The binder covered an exposed strand on the CarD family transcriptional regulator of Lachnoclostridium edouardi, along with a neighbouring patch of leucines and tyrosines and a rim of basic and small polar residues.

Target sequence: MEQWKAGEYVVSENSGVCKVLEVGPLDLNSSLVEKKREYYTMEPVSNRSGRIYVPVGSTKSRIRKVMNREAALKLIDSMKDIDLVWVDNERTREQEYKNTIKDFSGEGWIRIMKTMYQRKQIRGTQGKRLTSIDEKYWKIAEKHLFEELSIALQIPYEKVGEFIESRIKEPVK

Starting minibinder, 67 residues: SEEEEDEEEVEEVIRAAKEAGDESWMGLEDGNLVPMLSFEGVEDMDEEDFEAIREVLRRQLREARRQ

Modelled complex:
């Protein structure tokens, strides 16, 4: 049973990386409501004016801790070994993308991004562009991965791509 | 009246959240000062939860009008 505290960064299944602002009952006039249920009040890192309310203990809106620096570096070092998304049937392509990121993991997001790089190259040789579905999931995966790595590595979001490239060119001994 | 309009907006947000589950409140942002709100885990909520959320929404609407 995990409980998050104000000031911590977490990854929301539905909203990506968020900062927990407070934990507790919604702050109401006690004369109106005697409510004991506690909520996480969270702020997406991508939209500081947004507010996300999640009941503590919810099984329908999953939250996990942002990976630590060591885990982030290991994930980056493993990128070359992560398999692509395999799609048998074009009619199920979007569902396969959804299944790939369902666990809101760094590996899932990398799998999408690698698939899109390859697919863009192949389709380019055929005079085609990525589909709108491809671009949708590429954007989701990149945004969430880079947000989490930005927090985990303590580097600006816009520097994450450069950091990854630099790291991959220096193989782990 | 403003109170009637606010209550209609609050109830529409609640209705939309119940239908969508974990959908963000994405209403009237054009020209509005009301912050975007998202309610997740709606299936885990009871009527007391929704009454608390209504008061949160009412407060936000009042604050937006004073800005």
């Amino acid at each position: 049973m995990e409980q998050w505290k104000a000031g911590e960064y977490v990854v929301s299944e539905n909203s990506g990386v968020c900062k927990v602002l407070e934990v507790g009952p919604l702050d109401l006039n006690s004369s109106l409501v005697e409510k004991k249920r506690e909520y996480y009040t969270m702020e997406p890192v991508s939209n500081r004016s947004g507010r996300i309310y999640v009941p503590v203990g919810s099984t329908k809106s999953r939250i996990r801790k942002v990976m630590n620096r060591e885990a982030a570096l290991k994930l980056i070092d493993s990128m070359k070994d992560i398999d692509l998304v395999w799609v048998d049937n074009e009619r199920t392509r979007e569902q396969e993308y959804k299944n790939t990121i369902k666990d809101f993991s760094g590996e899932g997001w990398i799998r999408i991004m690698k698939t899109m790089y390859q697919r863009k190259q192949i389709r380019g040789t055929q005079g085609k562009r990525l589909t709108s579905i491809d671009e949708k999931y590429w954007k989701i995966a990149e945004k969430h991965l880079f947000e989490e790595l930005s927090i985990a590595l303590q580097i600006p979001y816009e520097k994450v791509g450069e950091f990854i490239e630099s790291r991959i060119k220096e193989p782990v001994k | 009246s403003e109170e009637e309009e606010d209550e209609e907006e609050v109830e529409e947000v609640i209705r939309a959240a119940k239908e969508a589950g974990d959908e963000s409140w994405m209403g009237l942002e054009d020209g509005n000062l009301v912050p975007m709100l998202s309610f997740e885990g709606v299936e885990d909520m009871d009527e007391e939860d929704f009454e608390a959320i209504r008061e949160v929404l009412r407060r936000q609407l009042r604050e937006a009008r004073r800005q």

At the start, binder residues 36 to 40 paired backbone to backbone with target Arg51 and Tyr53. An acidic stretch followed, facing target Lys35, Arg37 and Lys60, and the binder's second helix ran past target Leu26 and Asp27. All structures and changes in binding were computed, and none was measured. Each round altered the best design so far, called the parent sequence.

## Round 1: I53M

As a result of I53M, predicted affinity was neither gained nor lost. Ile53, in the binder's second helix, had only grazed target Leu26, and methionine found no lasting partner. New contacts elsewhere, with target Ser49 and Glu34, brought no net benefit, and the parent sequence stayed.

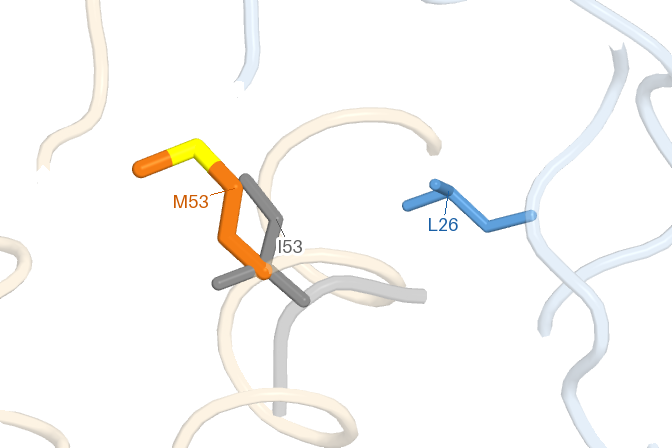
I53M beside target Leu26, with the old side chain in gray, the new one in orange and the target in blue. Here and below, any dashes link polar atoms that lie close in one sampled model; only those that persist from model to model count as bonds in the text.

## Round 2: S38A/A52V

When S38A/A52V was introduced, the computed verdict for binding was improvement. On the binder strand, Ala38 kept serine's backbone hydrogen bonds to target Arg51 and Tyr53. In the second helix, Ala52 had reached only target Leu26, whereas valine also met Leu28, Val33 and Tyr39. Better filling of this hydrophobic patch probably outweighed hydrogen bonds lost elsewhere, although neither replacement was tested alone. Both were carried forward.

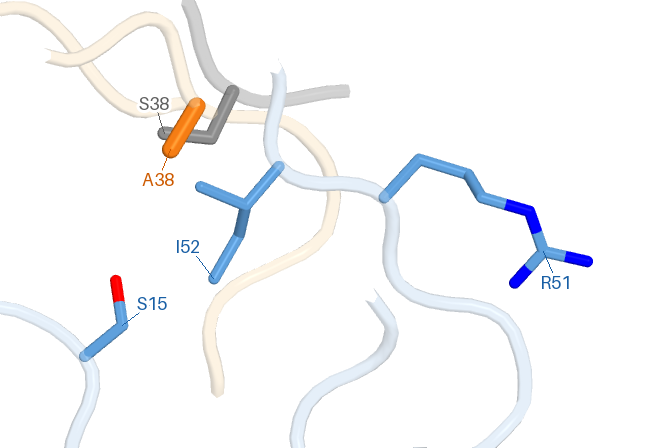
S38A with target Ser15, Arg51 and Ile52.

## Round 3: A20G

What A20G did, basically, was boost predicted binding. Neither residue at this position in the binder's first helix held a stable contact with the target, and binder Pro35 lost its packing against target Pro44. The contacts did not explain the gain. Gly20 entered the parent sequence.

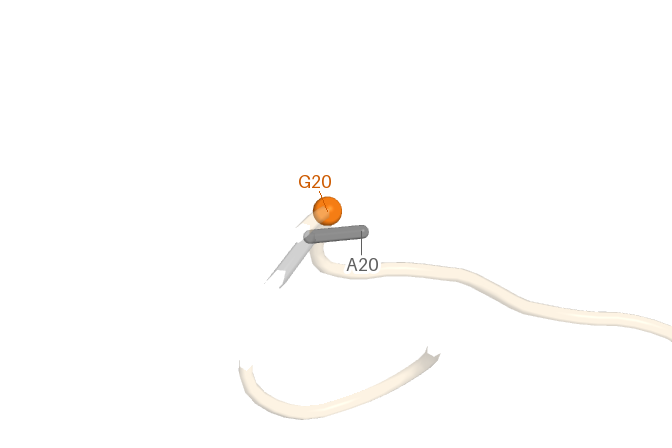
A20G, with no target residue near enough to draw.

## Round 4: A38P

With the binder carrying A38P, its modelled affinity fell. Binder Ala38 had made backbone hydrogen bonds to target Arg51 and Tyr53. Proline kept the Tyr53 bond and rested against that residue, but both it and binder Met36 lost their bonds to Arg51. Proline has no amide hydrogen to donate, which likely opened this end of the strand pairing. Ala38 was retained.

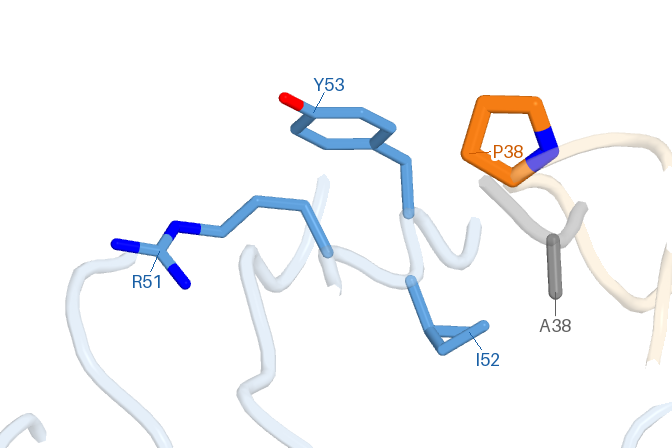
A38P with target Arg51, Ile52 and Tyr53.

## Round 5: G41S/V52E

As a result of G41S/V52E, much predicted affinity was lost. Binder Gly41 had sat in a loop, just brushing target Pro55, Ser58 and Ser61, while binder Val52 lay against target Leu26, Leu28 and Tyr39. The variant could not be placed reliably, so its contacts were unknown. A charge in the hydrophobic patch was a plausible cause, though the loop may also have needed glycine's flexibility. Both replacements were dropped.

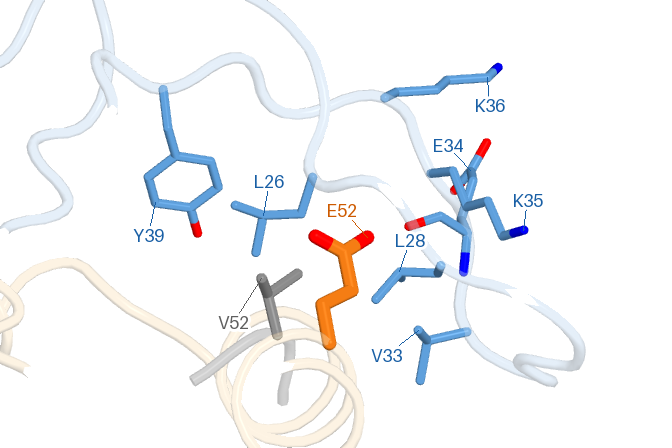
V52E with target Leu26, Leu28, Tyr39 and the stretch from Val33 to Lys36.

## Round 6: E43D/E48D

Once E43D/E48D was introduced, the predicted verdict for binding was impairment. Binder loop residue 43 still touched target Lys60. In the second helix, Glu48 had formed salt bridges with target Lys35 and Arg37, but aspartate kept only the packing against Lys35. Since the charge was unchanged, the shorter reach may have been responsible. The parent sequence stood.

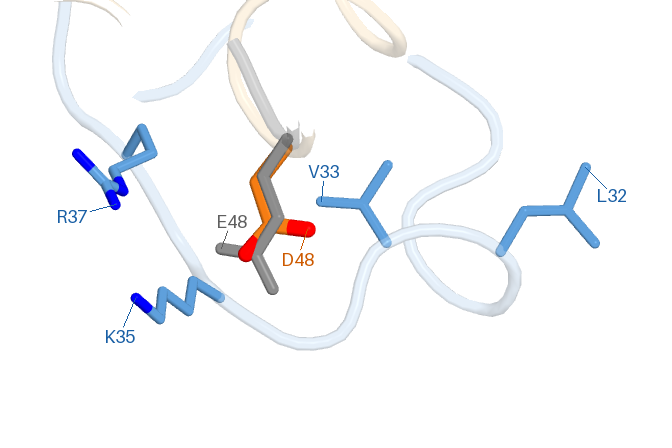
E48D with target Leu32, Val33, Lys35 and Arg37.

## Round 7: D49W

What D49W did was sharply reduce predicted binding. From the binder's second helix, Asp49 had made a salt bridge to target Arg37 and a hydrogen bond to target Tyr39. Tryptophan merely leaned on Arg37, and the preceding binder loop rearranged its bonds to target Ser58 and Thr59. A bulky ring apparently could not stand in for a carboxylate serving both partners. Asp49 was kept.

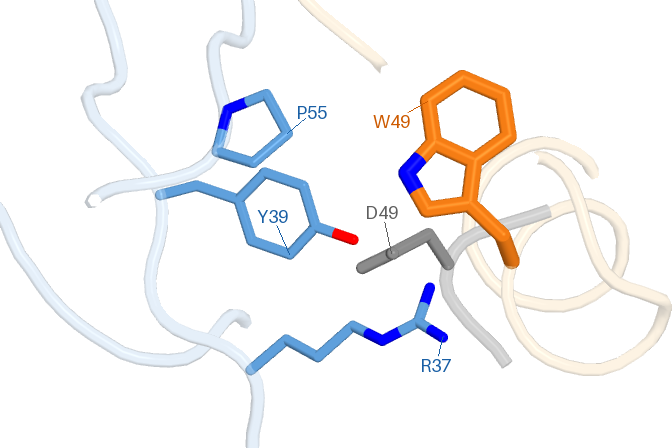
D49W with target Arg37, Tyr39 and Pro55.

## Round 8: L37D/V52A

When the binder carried L37D/V52A, its computed affinity fell. On the binder strand, Asp37 kept leucine's contact with target Tyr53 and added hydrogen bonds to it and to the Arg51 backbone, but binder Met36 lost its own bond to Arg51. Binder Ala52 scarcely reached target Leu26, Leu28 and Tyr39, which valine had covered. Either disturbance could have accounted for the loss, and the pair was discarded.

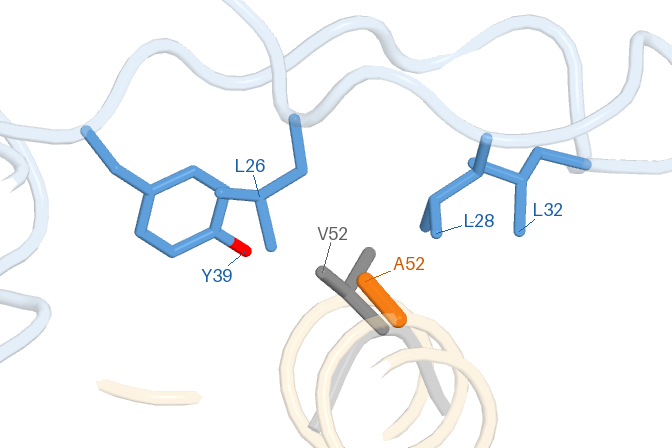
V52A with target Leu26, Leu28, Leu32 and Tyr39.

## Round 9: L37P/R59K

L37P/R59K resulted in a large loss of predicted affinity. Proline in the binder strand gave up leucine's packing against target Tyr53, and the backbone bond from binder Met36 to target Arg51 disappeared. In the second helix, Arg59 had bonded to the backbone of target Asp27 and lain against Leu28, while lysine did neither. Damage at both sites probably contributed. Neither replacement was kept.

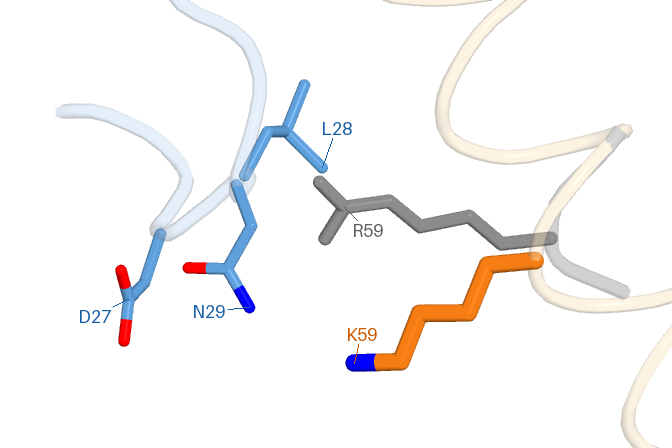
R59K with target Asp27, Leu28 and Asn29.

## Round 10: M45R

When M45R was introduced, the computed verdict for binding was essentially no change. Binder Met45 had rested on target Pro55, whereas arginine had no settled contact. The surrounding loop exchanged some contacts, and binder Phe39 gained one with target Tyr39, perhaps in compensation. The parent sequence kept Met45.

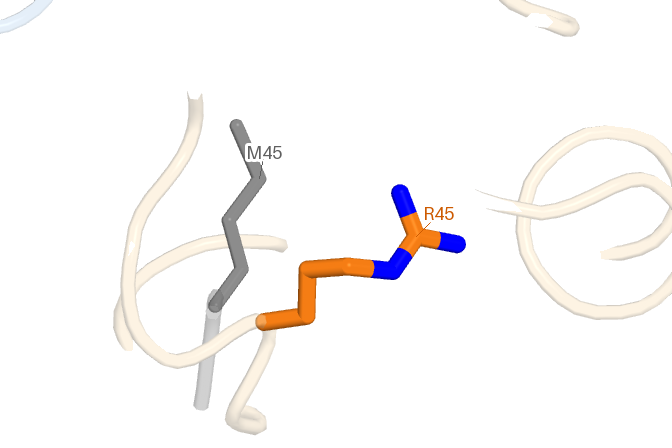
M45R, with the old binder laid onto the new pose and no target residue close enough to draw.

## Round 11: E29L/E48L

Basically, E29L/E48L reduced modelled binding. Binder Glu29, in a loop, had only skimmed target Ser49, and leucine there made no persistent contact. Binder Leu48 still touched target Lys35 but could not form glutamate's salt bridges to Lys35 and Arg37. As in round 6, this suggested that the bridges mattered, though position 48 was not isolated in either case. The pair was set aside.

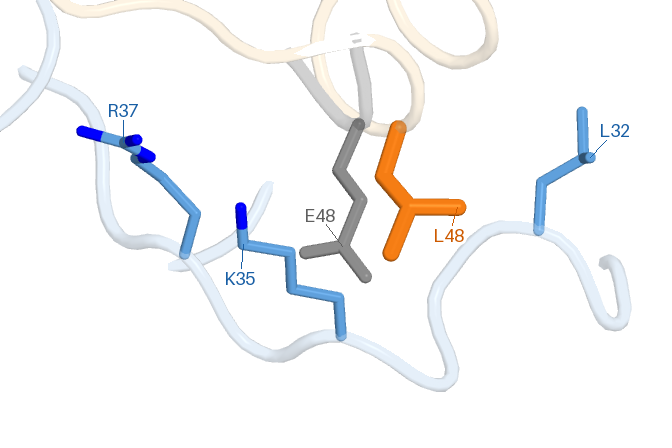
E48L with target Leu32, Lys35 and Arg37.

## Round 12: V56A

With V56A in the binder, expected affinity fell steeply. Val56, in the second helix, had packed against target Tyr53, and the alanine variant gave no trustworthy bound arrangement. Because the binder strand also used Tyr53, valine may have completed a hydrophobic cluster joining helix, strand and target, which a lone methyl group could not fill. Val56 stayed.

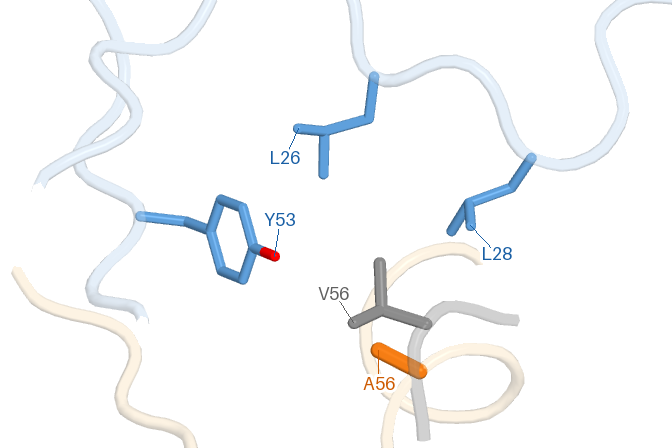
V56A with target Leu26, Leu28 and Tyr53.

## Round 13: M36N/L37V

As a result of M36N/L37V, predicted affinity was gained. Just before the binder strand, Asn36 preserved methionine's contacts with target Ser49 and Arg51 and added a hydrogen bond to target Asn47. Binder Val37 sat on target Tyr53 as leucine had, and binder Leu28 newly met target Pro44 and Gly50. The added polar bond and valine's preference for strands could each have helped. Both replacements joined the parent sequence.

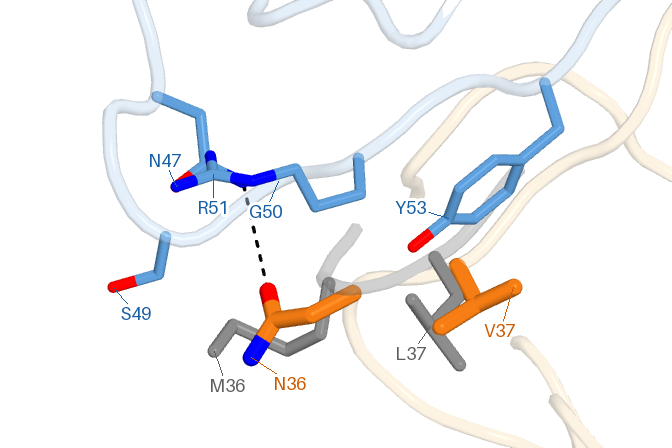
M36N/L37V with target Asn47, Ser49, Gly50, Arg51 and Tyr53.

## Round 14: I53A

On introducing I53A, the modelled verdict for binding was improvement. Neither isoleucine nor alanine at this second-helix position engaged the target steadily, but binder Phe39 now reached target Tyr39. A smaller side chain may have let its neighbours settle, consistent with the neutral result for bulky methionine in round 1. Ala53 was carried forward.

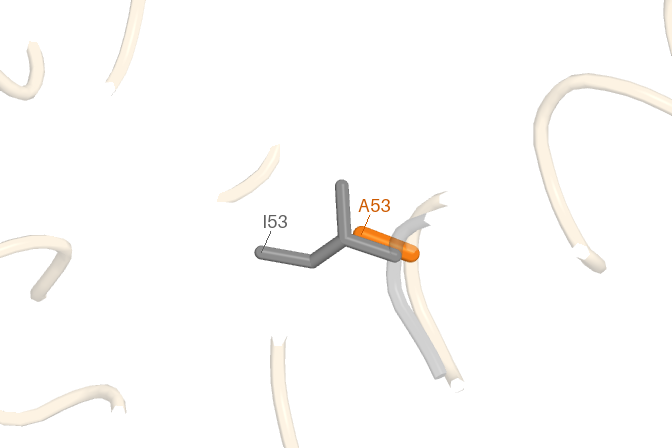
I53A, with no target residue within drawing distance.

## Round 15: D22A

What D22A did was reduce predicted binding. Binder Asp22, in a loop, had lightly touched target Asn14 and Ser61. Alanine brushed only Asn14, and binder Asn36 lost contact with target Ser49. Such marginal changes did not clearly explain the result. Asp22 was retained.

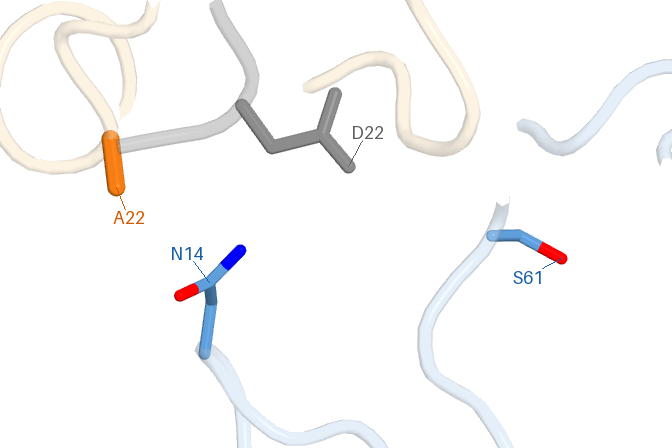
D22A with target Asn14 and Ser61.

## Round 16: V37L/E40R

When the binder carried V37L/E40R, its computed affinity fell a long way. Strand residue 37 stayed against target Tyr53. Binder Arg40 kept glutamate's bonds to target Ser15 and Tyr53 and added packing against Val54, but lost the hydrogen bond to Ser12. Contacts with target Ser49 and Pro55 also lapsed. Leu37 had been tolerated in earlier parent sequences, so the charge reversal near a basic surface seemed the likelier cause. Both replacements were rejected.

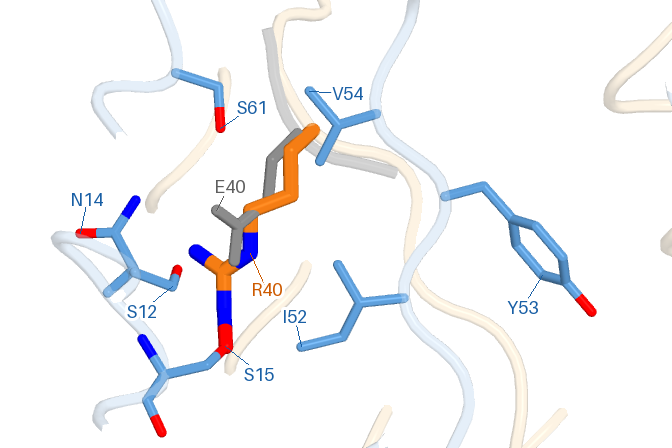
E40R with nearby target residues, including Ser12, Ser15, Ile52, Tyr53 and Val54.

## Round 17: D44K

As a result of D44K, a great deal of predicted affinity was lost. From its binder loop, Asp44 had hydrogen bonded to target Ser58 and to the backbone of Thr59 and Lys60. Lysine held no stable contact, and packing against target Pro55 and Leu28 loosened elsewhere. Lysine's side chain cannot accept bonds from backbone amides, and it was probably also repelled by Lys60. Asp44 stayed.

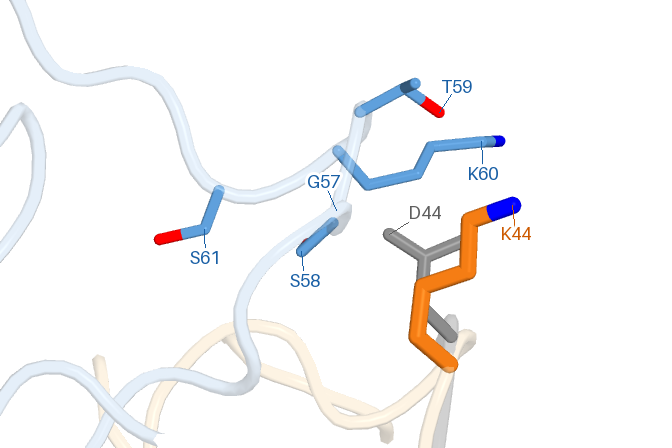
D44K with target Gly57, Ser58, Thr59, Lys60 and Ser61.

## What the predictions favored

The best design was the parent sequence from round 14. It carried A20G/M36N/L37V/S38A/A52V/I53A and was predicted to bind far better than the start, with a confidently modelled interface.

Final sequence: SEEEEDEEEVEEVIRAAKEGGDESWMGLEDGNLVPNVAFEGVEDMDEEDFEVAREVLRRQLREARRQ

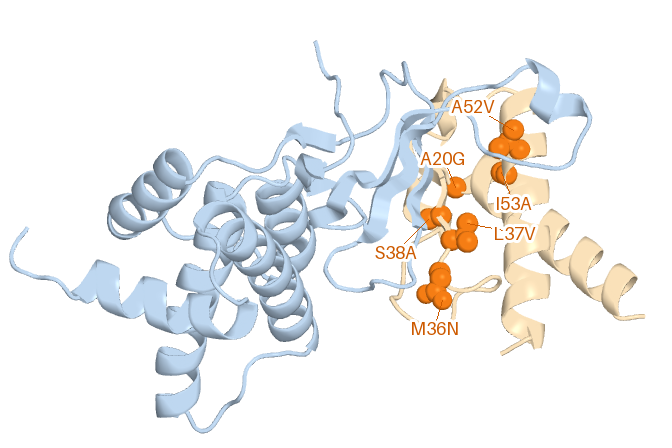
The whole final complex, with the target in pale blue, the binder in pale orange and side chains that differ from the start as orange spheres.

The predictions favored an intact binder strand paired with target Arg51 and Tyr53. Along it, the best design had polar Asn36 reaching target Asn47, nonpolar Val37 and Phe39 against target Tyr53, a small Ala38, and acidic Glu40 bonded to target Ser12 and Ser15.

In the second helix, they favored branched hydrophobic side chains at 52 and 56, covering target Leu26, Leu28, Tyr39 and Tyr53, with a small residue at 53 and arginine at 59 to reach the target backbone. Toward the polar and basic rim, they favored binder carboxylates of suitable length: Asp44 for target Ser58 to Lys60, Glu48 for target Lys35 and Arg37, and Asp49 for target Arg37 and Tyr39. Binder Gly20 and Asp22 were also preferred, for unclear reasons.

Single replacements argued against proline at binder position 38, lysine at 44, tryptophan at 49 and alanine at 56. Paired replacements argued, less conclusively, against proline or aspartate at 37, a positive charge at 40, a shorter or nonpolar residue at 48, a charged or smaller residue at 52, and lysine at 59.